How do you grip a surface where greasy side chains sit among charges and exposed backbone? Covering the nonpolar parts pays, but every polar group stripped of water needs a new partner. That was the problem posed by our target, a Streptomyces protein of peptidase inhibitor family I36.

Here is the target: MNRLASVLAATALAATSALALSGTAQAASAQTRPTADAVQISADCYTSGGKLYCSNQAHTPMYEHRSFSSRQVDMLETPWSVFNCWGHGDRHSGGNDIWYWTMGDLFARWGNVPASVVFTSQDPPAGMDQC

And here is the starting minibinder, 64 residues long: VLIELDVDNATDEELENFYQTIKADEELYAMFYKEFAGMPGQPTYKESFKLAYDVYLEYMKLKQ

The two are predicted to dock like this:
């Protein structure tokens, strides 16, 4: 439960082969899905009760509005979250304008994240509530 | 000892401090997160903490 003062591991071997260096890590506009044949099932996203349960990018800011120019209100720190509803906002590197509403990890404040940091197979997922 | 919190009248700082208490207890946080996942729509900050405090009270009863 207690945190040691994490001394950050260096970034691992980023795939040097894809080397145009997609300017500040925007390489992830494609949806990331684990293959069904892998021994490891890494991220299974599903909807239940109108909500999305899904993996996400850790350490990503949350915004007061569905806009990158709006105030940051919290962060998702963990790589798995519950997202209560979706809406339209600024277009982002995910190639759509879908944003998700969720509770942040630092302060329990609610805010918006772009779909580009949520690892869905479809934006918005079938069965998720719109807000 | 049992934390007393009047969520309806709590300041944001009191709520944030209470949240840090929840986060520090892995079992309590897991209970809170599971119940938060059951909340519909777009809860307000205080609505989230009404749930959080109810979860805390249940947790403390189970720990007795």
């Amino acid at each position: 439960m207690n945190r040691l003062a994490s001394v950050l591991a260096a970034t691992a071997l980023a795939a040097t082969s894809a080397l145009a260096l997609s300017g500040t890590a925007q390489a992830a506009s494609a949806q990331t899905r684990p293959t069904a044949d892998a021994v490891q099932i890494s991220a299974d996203c599903y909807t239940s009760g109108g909500k999305l349960y899904c993996s996400n990018q850790a350490h990503t800011p949350m915004y007061e509005h569905r806009s990158f120019s709006s105030r940051q209100v919290d962060m998702l720190e963990t790589p798995w979250s519950v997202f209560n509803c979706w809406g339209h906002g600024d277009r982002h590197s995910g190639g759509n304008d879908i944003w998700y509403w969720t509770m942040g990890d630092l302060f329990a404040r609610w805010g918006n994240v772009p779909a580009s940091v949520v690892f869905t197979s479809q934006d918005p997922p079938a069965g998720m509530d719109q807000c | 000892v049992l934390i007393e919190l009047d969520v309806d009248n709590a300041t944001d700082e009191e709520l944030e401090n209470f949240y840090q208490t929840i986060k520090a207890d892995e079992e309590l946080y897991a209970m809170f997160y599971k119940e938060f996942a059951g909340m519909p729509g777009q809860p307000t900050y205080k609505e989230s903490f009404k749930l959080a405090y109810d979860v805390y009270l249940e947790y403390m009863k189970l720990k007795q």

Nothing was measured at the bench; the structures and the effects on binding all came from computation.

We begin with Asp25Ala, in a binder loop, where the aspartate had no lasting contact with the target. Set against the starting design, the mutant was predicted to be far inferior, and it could not be placed reliably on the target. The contacts did not explain this, though the aspartate may have supported the binder's own fold. The start remained the running best.

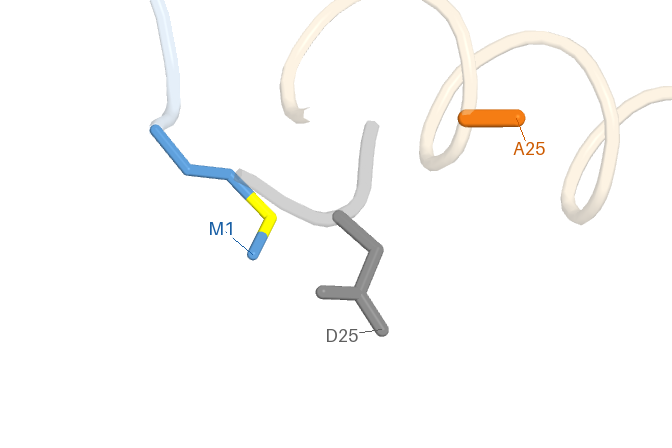
Asp25Ala overlaid on the earlier pose near target Met1, with the old side chain gray, the new one orange and the target's residues blue. In every panel, a dashed line is a polar contact in that particular model; the text follows the consensus of the predictions, so the two can differ.

Ser48Thr changed a serine in the binder's third helix that hydrogen-bonded to target Trp110. Predicted binding was greatly improved, and this became the running best. Threonine kept the same bond, so perhaps its extra methyl group steadied the hydroxyl or filled a little space.

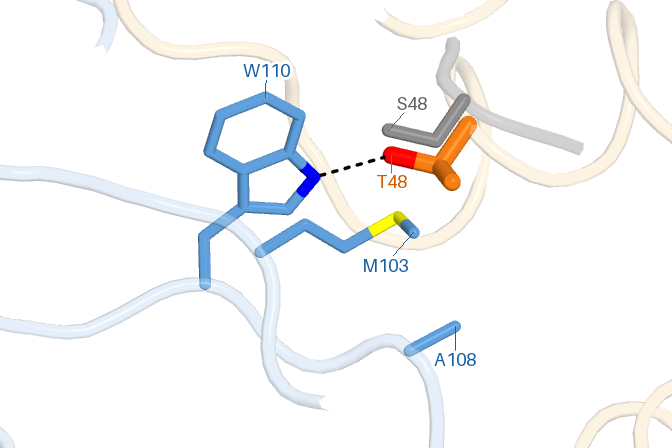
Ser48Thr beside target Met103, Ala108 and Trp110.

Tyr19Arg and Pro40Tyr came together. The tyrosine, in the first helix, lay against target Asp105 through Ala108 and hydrogen-bonded to the Asp105 backbone; the loop proline only grazed target Lys51 and Asn84. This mutant was predicted to be a much worse binder than the running best, and no dependable pose emerged. Losing the aromatic ring was a plausible cause, but the two mutations were not separated.

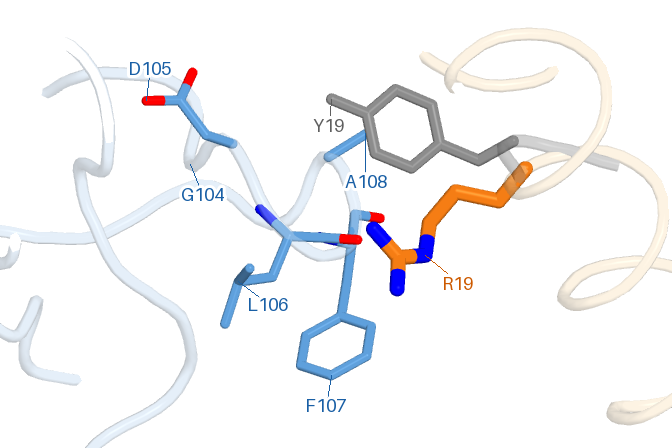
Tyr19Arg overlaid on the earlier pose, with target Gly104 through Ala108.

Phe36Leu replaced a ring in the second helix that rested on target Met103 and Trp110. In the comparison, its computed binding came out superior, and it was carried forward. Leucine reached both residues, although binder Ala37 lost contact with target Val82. The smaller, more flexible side chain probably fitted this nonpolar patch more comfortably.

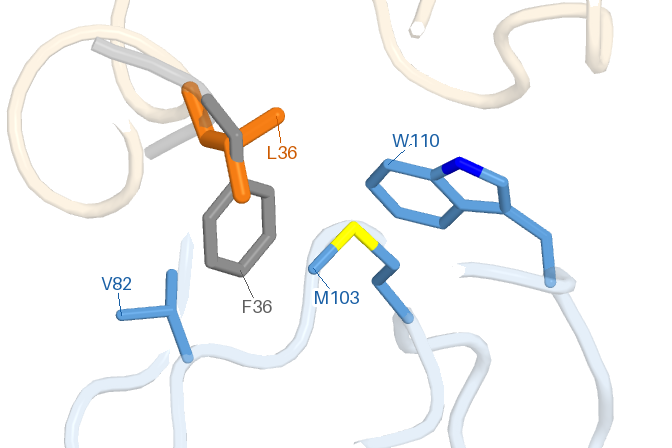
Phe36Leu with target Val82, Met103 and Trp110.

Next came Thr48Trp, at the threonine bonded to target Trp110. Modelled binding was severely impaired, and the complex had no trustworthy arrangement. A space that suited a small hydroxyl-bearing residue presumably could not hold an indole.

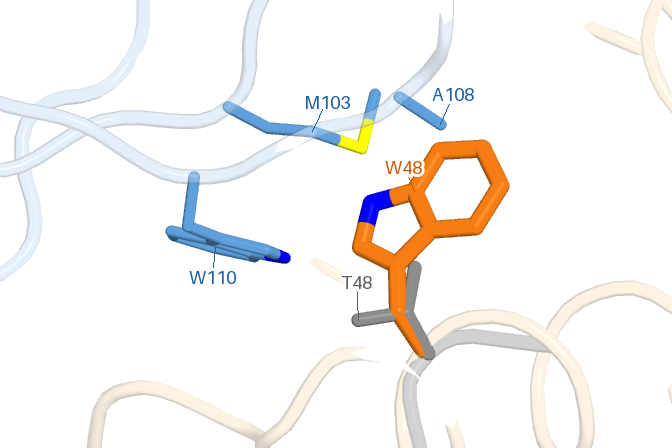
Thr48Trp overlaid on the earlier pose, with target Met103, Ala108 and Trp110.

Tyr45Phe and Phe49Met both fell in the third helix. The tyrosine touched target Ala108 and Arg109 and hydrogen-bonded to the Phe107 backbone, while the phenylalanine leaned on Ala108. The mutant was predicted to be a better binder and became the running best. Binder Phe45 kept the packing without the bond, and Met49 only brushed Ala108. Elsewhere, binder Leu36 gained a backbone hydrogen bond to target Lys51, while binder Lys23 lost its bond to the target's Asp105 backbone. The hydroxyl seemed dispensable, but neither mutation could take the credit alone.

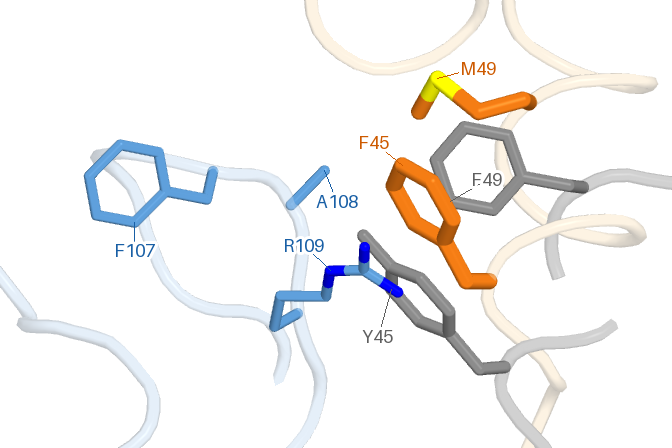
Tyr45Phe and Phe49Met against target Phe107, Ala108 and Arg109.

What about Glu16Trp? This first-helix glutamate formed a salt bridge with target Arg109. Against the running best, predicted binding was far inferior. Tryptophan found target Phe107, but the salt bridge went, as did the bond from binder Leu36 to target Lys51. New nonpolar contact apparently could not repay the lost charge pairing.

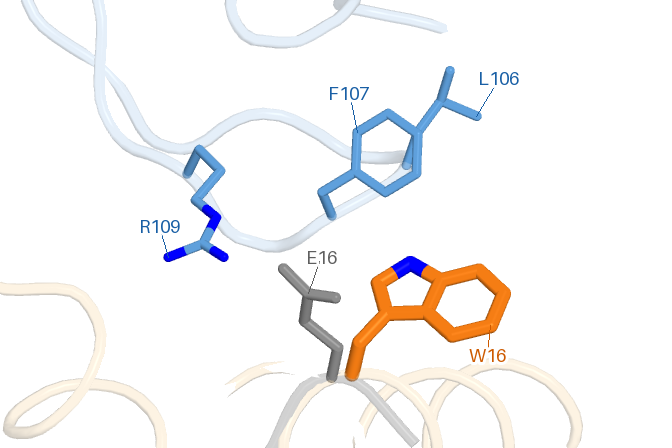
Glu16Trp with target Leu106, Phe107 and Arg109.

Pro43Trp replaced a loop proline that sat on target Trp110. Computed binding was badly impaired, with no credible placement of the binder. The bulky ring may have crowded the site, or the loop may have needed proline's rigidity.

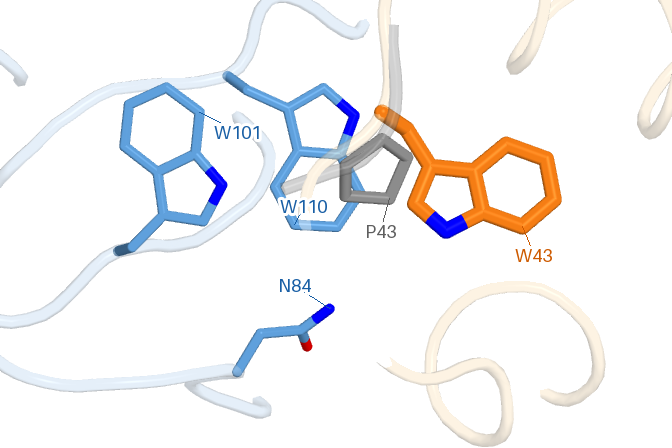
Pro43Trp near target Asn84, Trp101 and Trp110.

Glu58His altered a third-helix residue with no stable partner on the target. The mutant was predicted to bind about as well as the running best, and was not kept. Histidine found no partner either, as you might expect outside the interface.

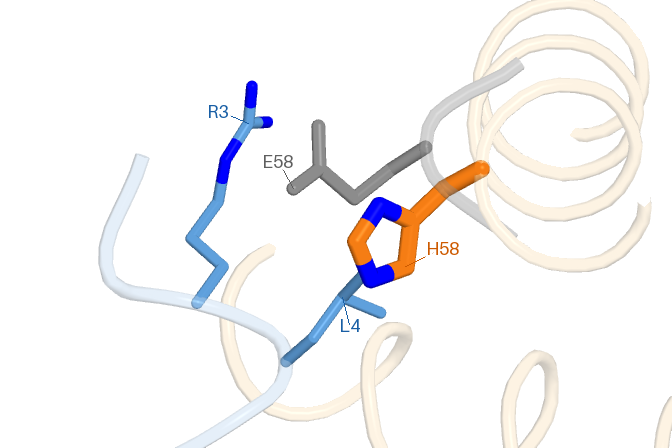
Glu58His with target Arg3 and Leu4.

Glu35Ile and Pro43Val paired a second-helix position lacking steady target contact with that same proline on target Trp110. Their modelled binding was far inferior to that of the running best, and the pose was uncertain. With two different replacements now faring poorly, suspicion fell on losing the proline, although the isoleucine could have contributed.

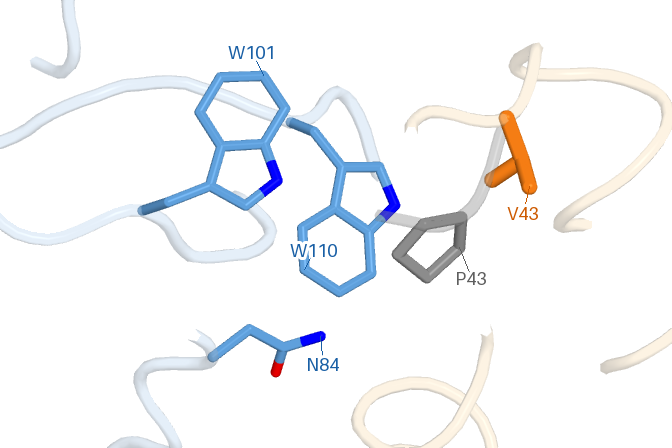
Pro43Val near target Asn84, Trp101 and Trp110.

Tyr33Gln removed a second-helix tyrosine that touched target Val82 and Met103 and hydrogen-bonded to the Val82 backbone. Predicted binding was preserved, and the running best stood. Glutamine made no lasting contact, but binder Lys23 regained its bond to target Asp105, and binder Leu36 settled against target Trp110. Those gains may have offset the loss.

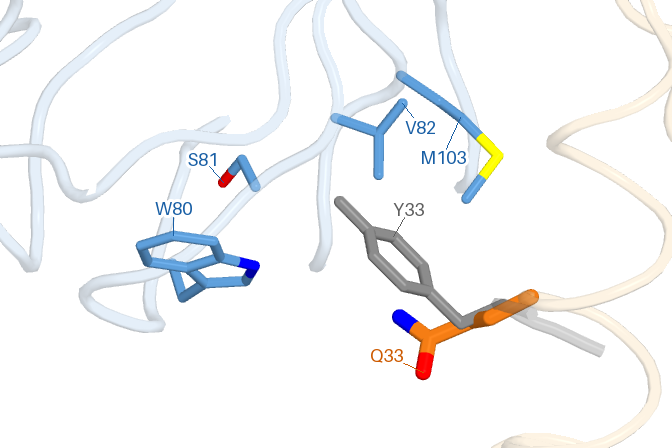
Tyr33Gln with target Trp80, Ser81, Val82 and Met103.

In the same helix, Phe32Ser took a ring off target Met103, while Glu35Gln changed the unengaged glutamate. This was computed to be about as good a binder as the running best, and was set aside. Neither new residue held on to the target. Binder Tyr19 let go of target Asp105 and binder Tyr33 lost its hydrogen bond, but binder Glu16 and Lys23 picked up target Phe107 and Asp105, respectively. Again the interface seemed able to compensate.

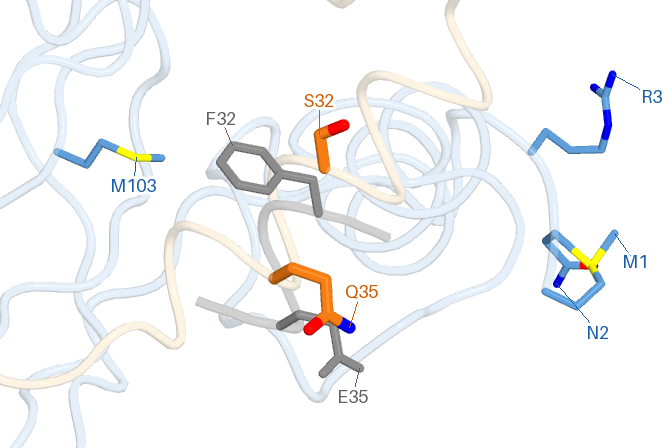
Phe32Ser and Glu35Gln with target Met1, Asn2, Arg3 and Met103.

Leu36Phe put the ring back where leucine touched target Met103 and bonded through its backbone to target Lys51. Set against the running best, its predicted binding was inferior. Phenylalanine contacted target Val82, Met103 and Trp110, and binder Ala37 returned to Val82, but the bond from position 36 to Lys51 was gone. Fit apparently mattered more than touching more residues.

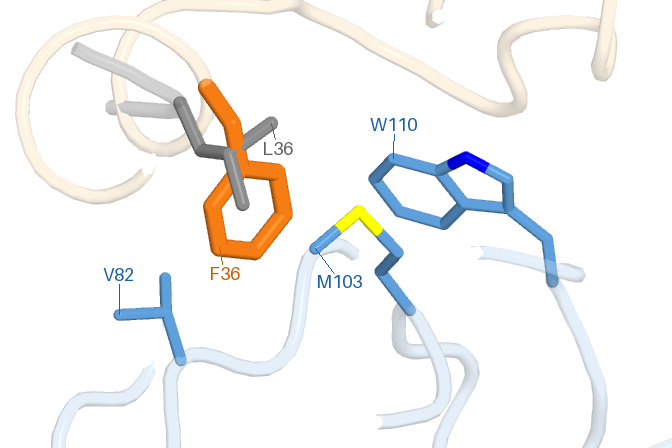
Leu36Phe with target Val82, Met103 and Trp110.

Glu35His changed, by itself, the glutamate that had no persistent target contact. Modelled binding was preserved, leaving the running best in place. Histidine also stayed unengaged, suggesting that the interface did not need a negative charge there.

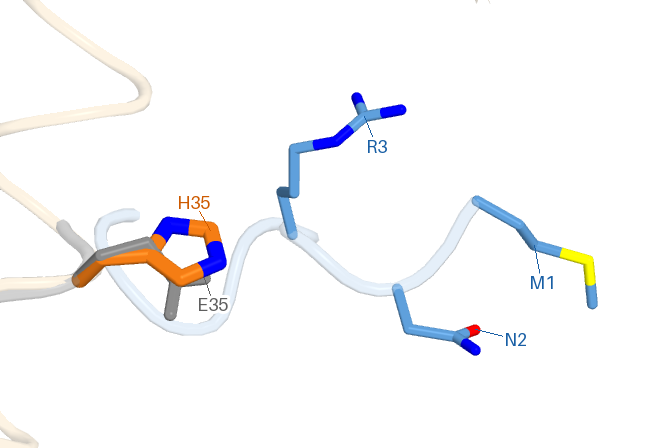
Glu35His with target Met1, Asn2 and Arg3.

Tyr19Asp replaced the tyrosine lying along target Asp105 through Ala108. The mutant was predicted to be a far worse binder, and no convincing complex formed in the model. Aspartate probably gave up the ring's packing and may also have been repelled by target Asp105.

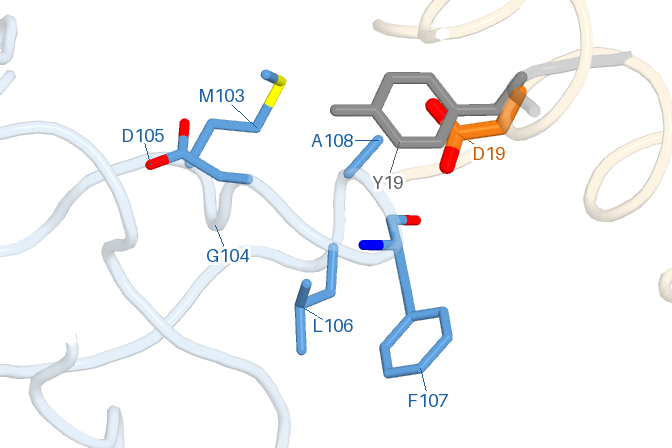
Tyr19Asp overlaid on the earlier pose, with target Met103 through Ala108.

Tyr19Phe removed just the hydroxyl bonded to the target's Asp105 backbone, and came with Ala37Leu, at an alanine that skimmed target Lys51 and Tyr53. Computed binding was indistinguishable from that of the running best, so neither was kept. Binder Phe19 still covered target Leu106, Phe107 and Ala108. Binder Leu37 touched target Val82 and took over Leu36's backbone bond to Lys51. Leu36 gained target Trp110, while binder Tyr33 lost its hydrogen bond and its contact with target Met103. The ring at 19 seemed to matter more than the hydroxyl, though Leu37 might have masked a cost.

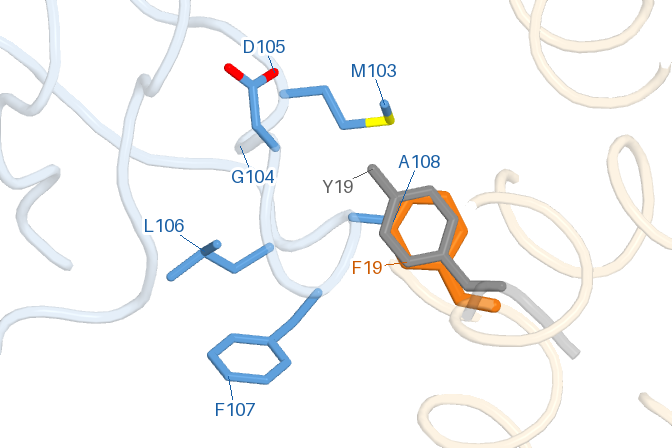
Tyr19Phe with target Met103 through Ala108.

The best design overall therefore carried Phe36Leu, Tyr45Phe, Ser48Thr and Phe49Met. It was predicted to bind far better than the start, with a confidently modelled interface.

Here is its sequence: VLIELDVDNATDEELENFYQTIKADEELYAMFYKELAGMPGQPTFKETMKLAYDVYLEYMKLKQ

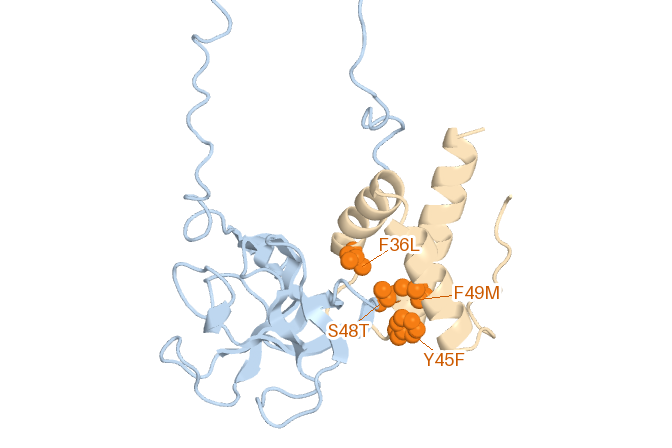
The final complex, with the target pale blue, the binder pale orange and the side chains that differ from the start as orange spheres.

So what did this target want from a binder? The predictions favored an aromatic ring at binder position 19, along target Leu106 to Ala108, and a glutamate at 16, facing target Arg109. Around target Met103 and Trp110 they favored modest side chains: leucine over phenylalanine at 36, proline at 43, and threonine over serine at 48. Phenylalanine at 45 and methionine at 49 were favored as a pair, while the rings at 32 and 33 and the charges at 35 and 58 appeared negotiable. The predictions argued against putting a charge at 19, putting tryptophan at 16, 43 or 48, and trimming binder Asp25 to alanine, even though it made no steady contact with the target.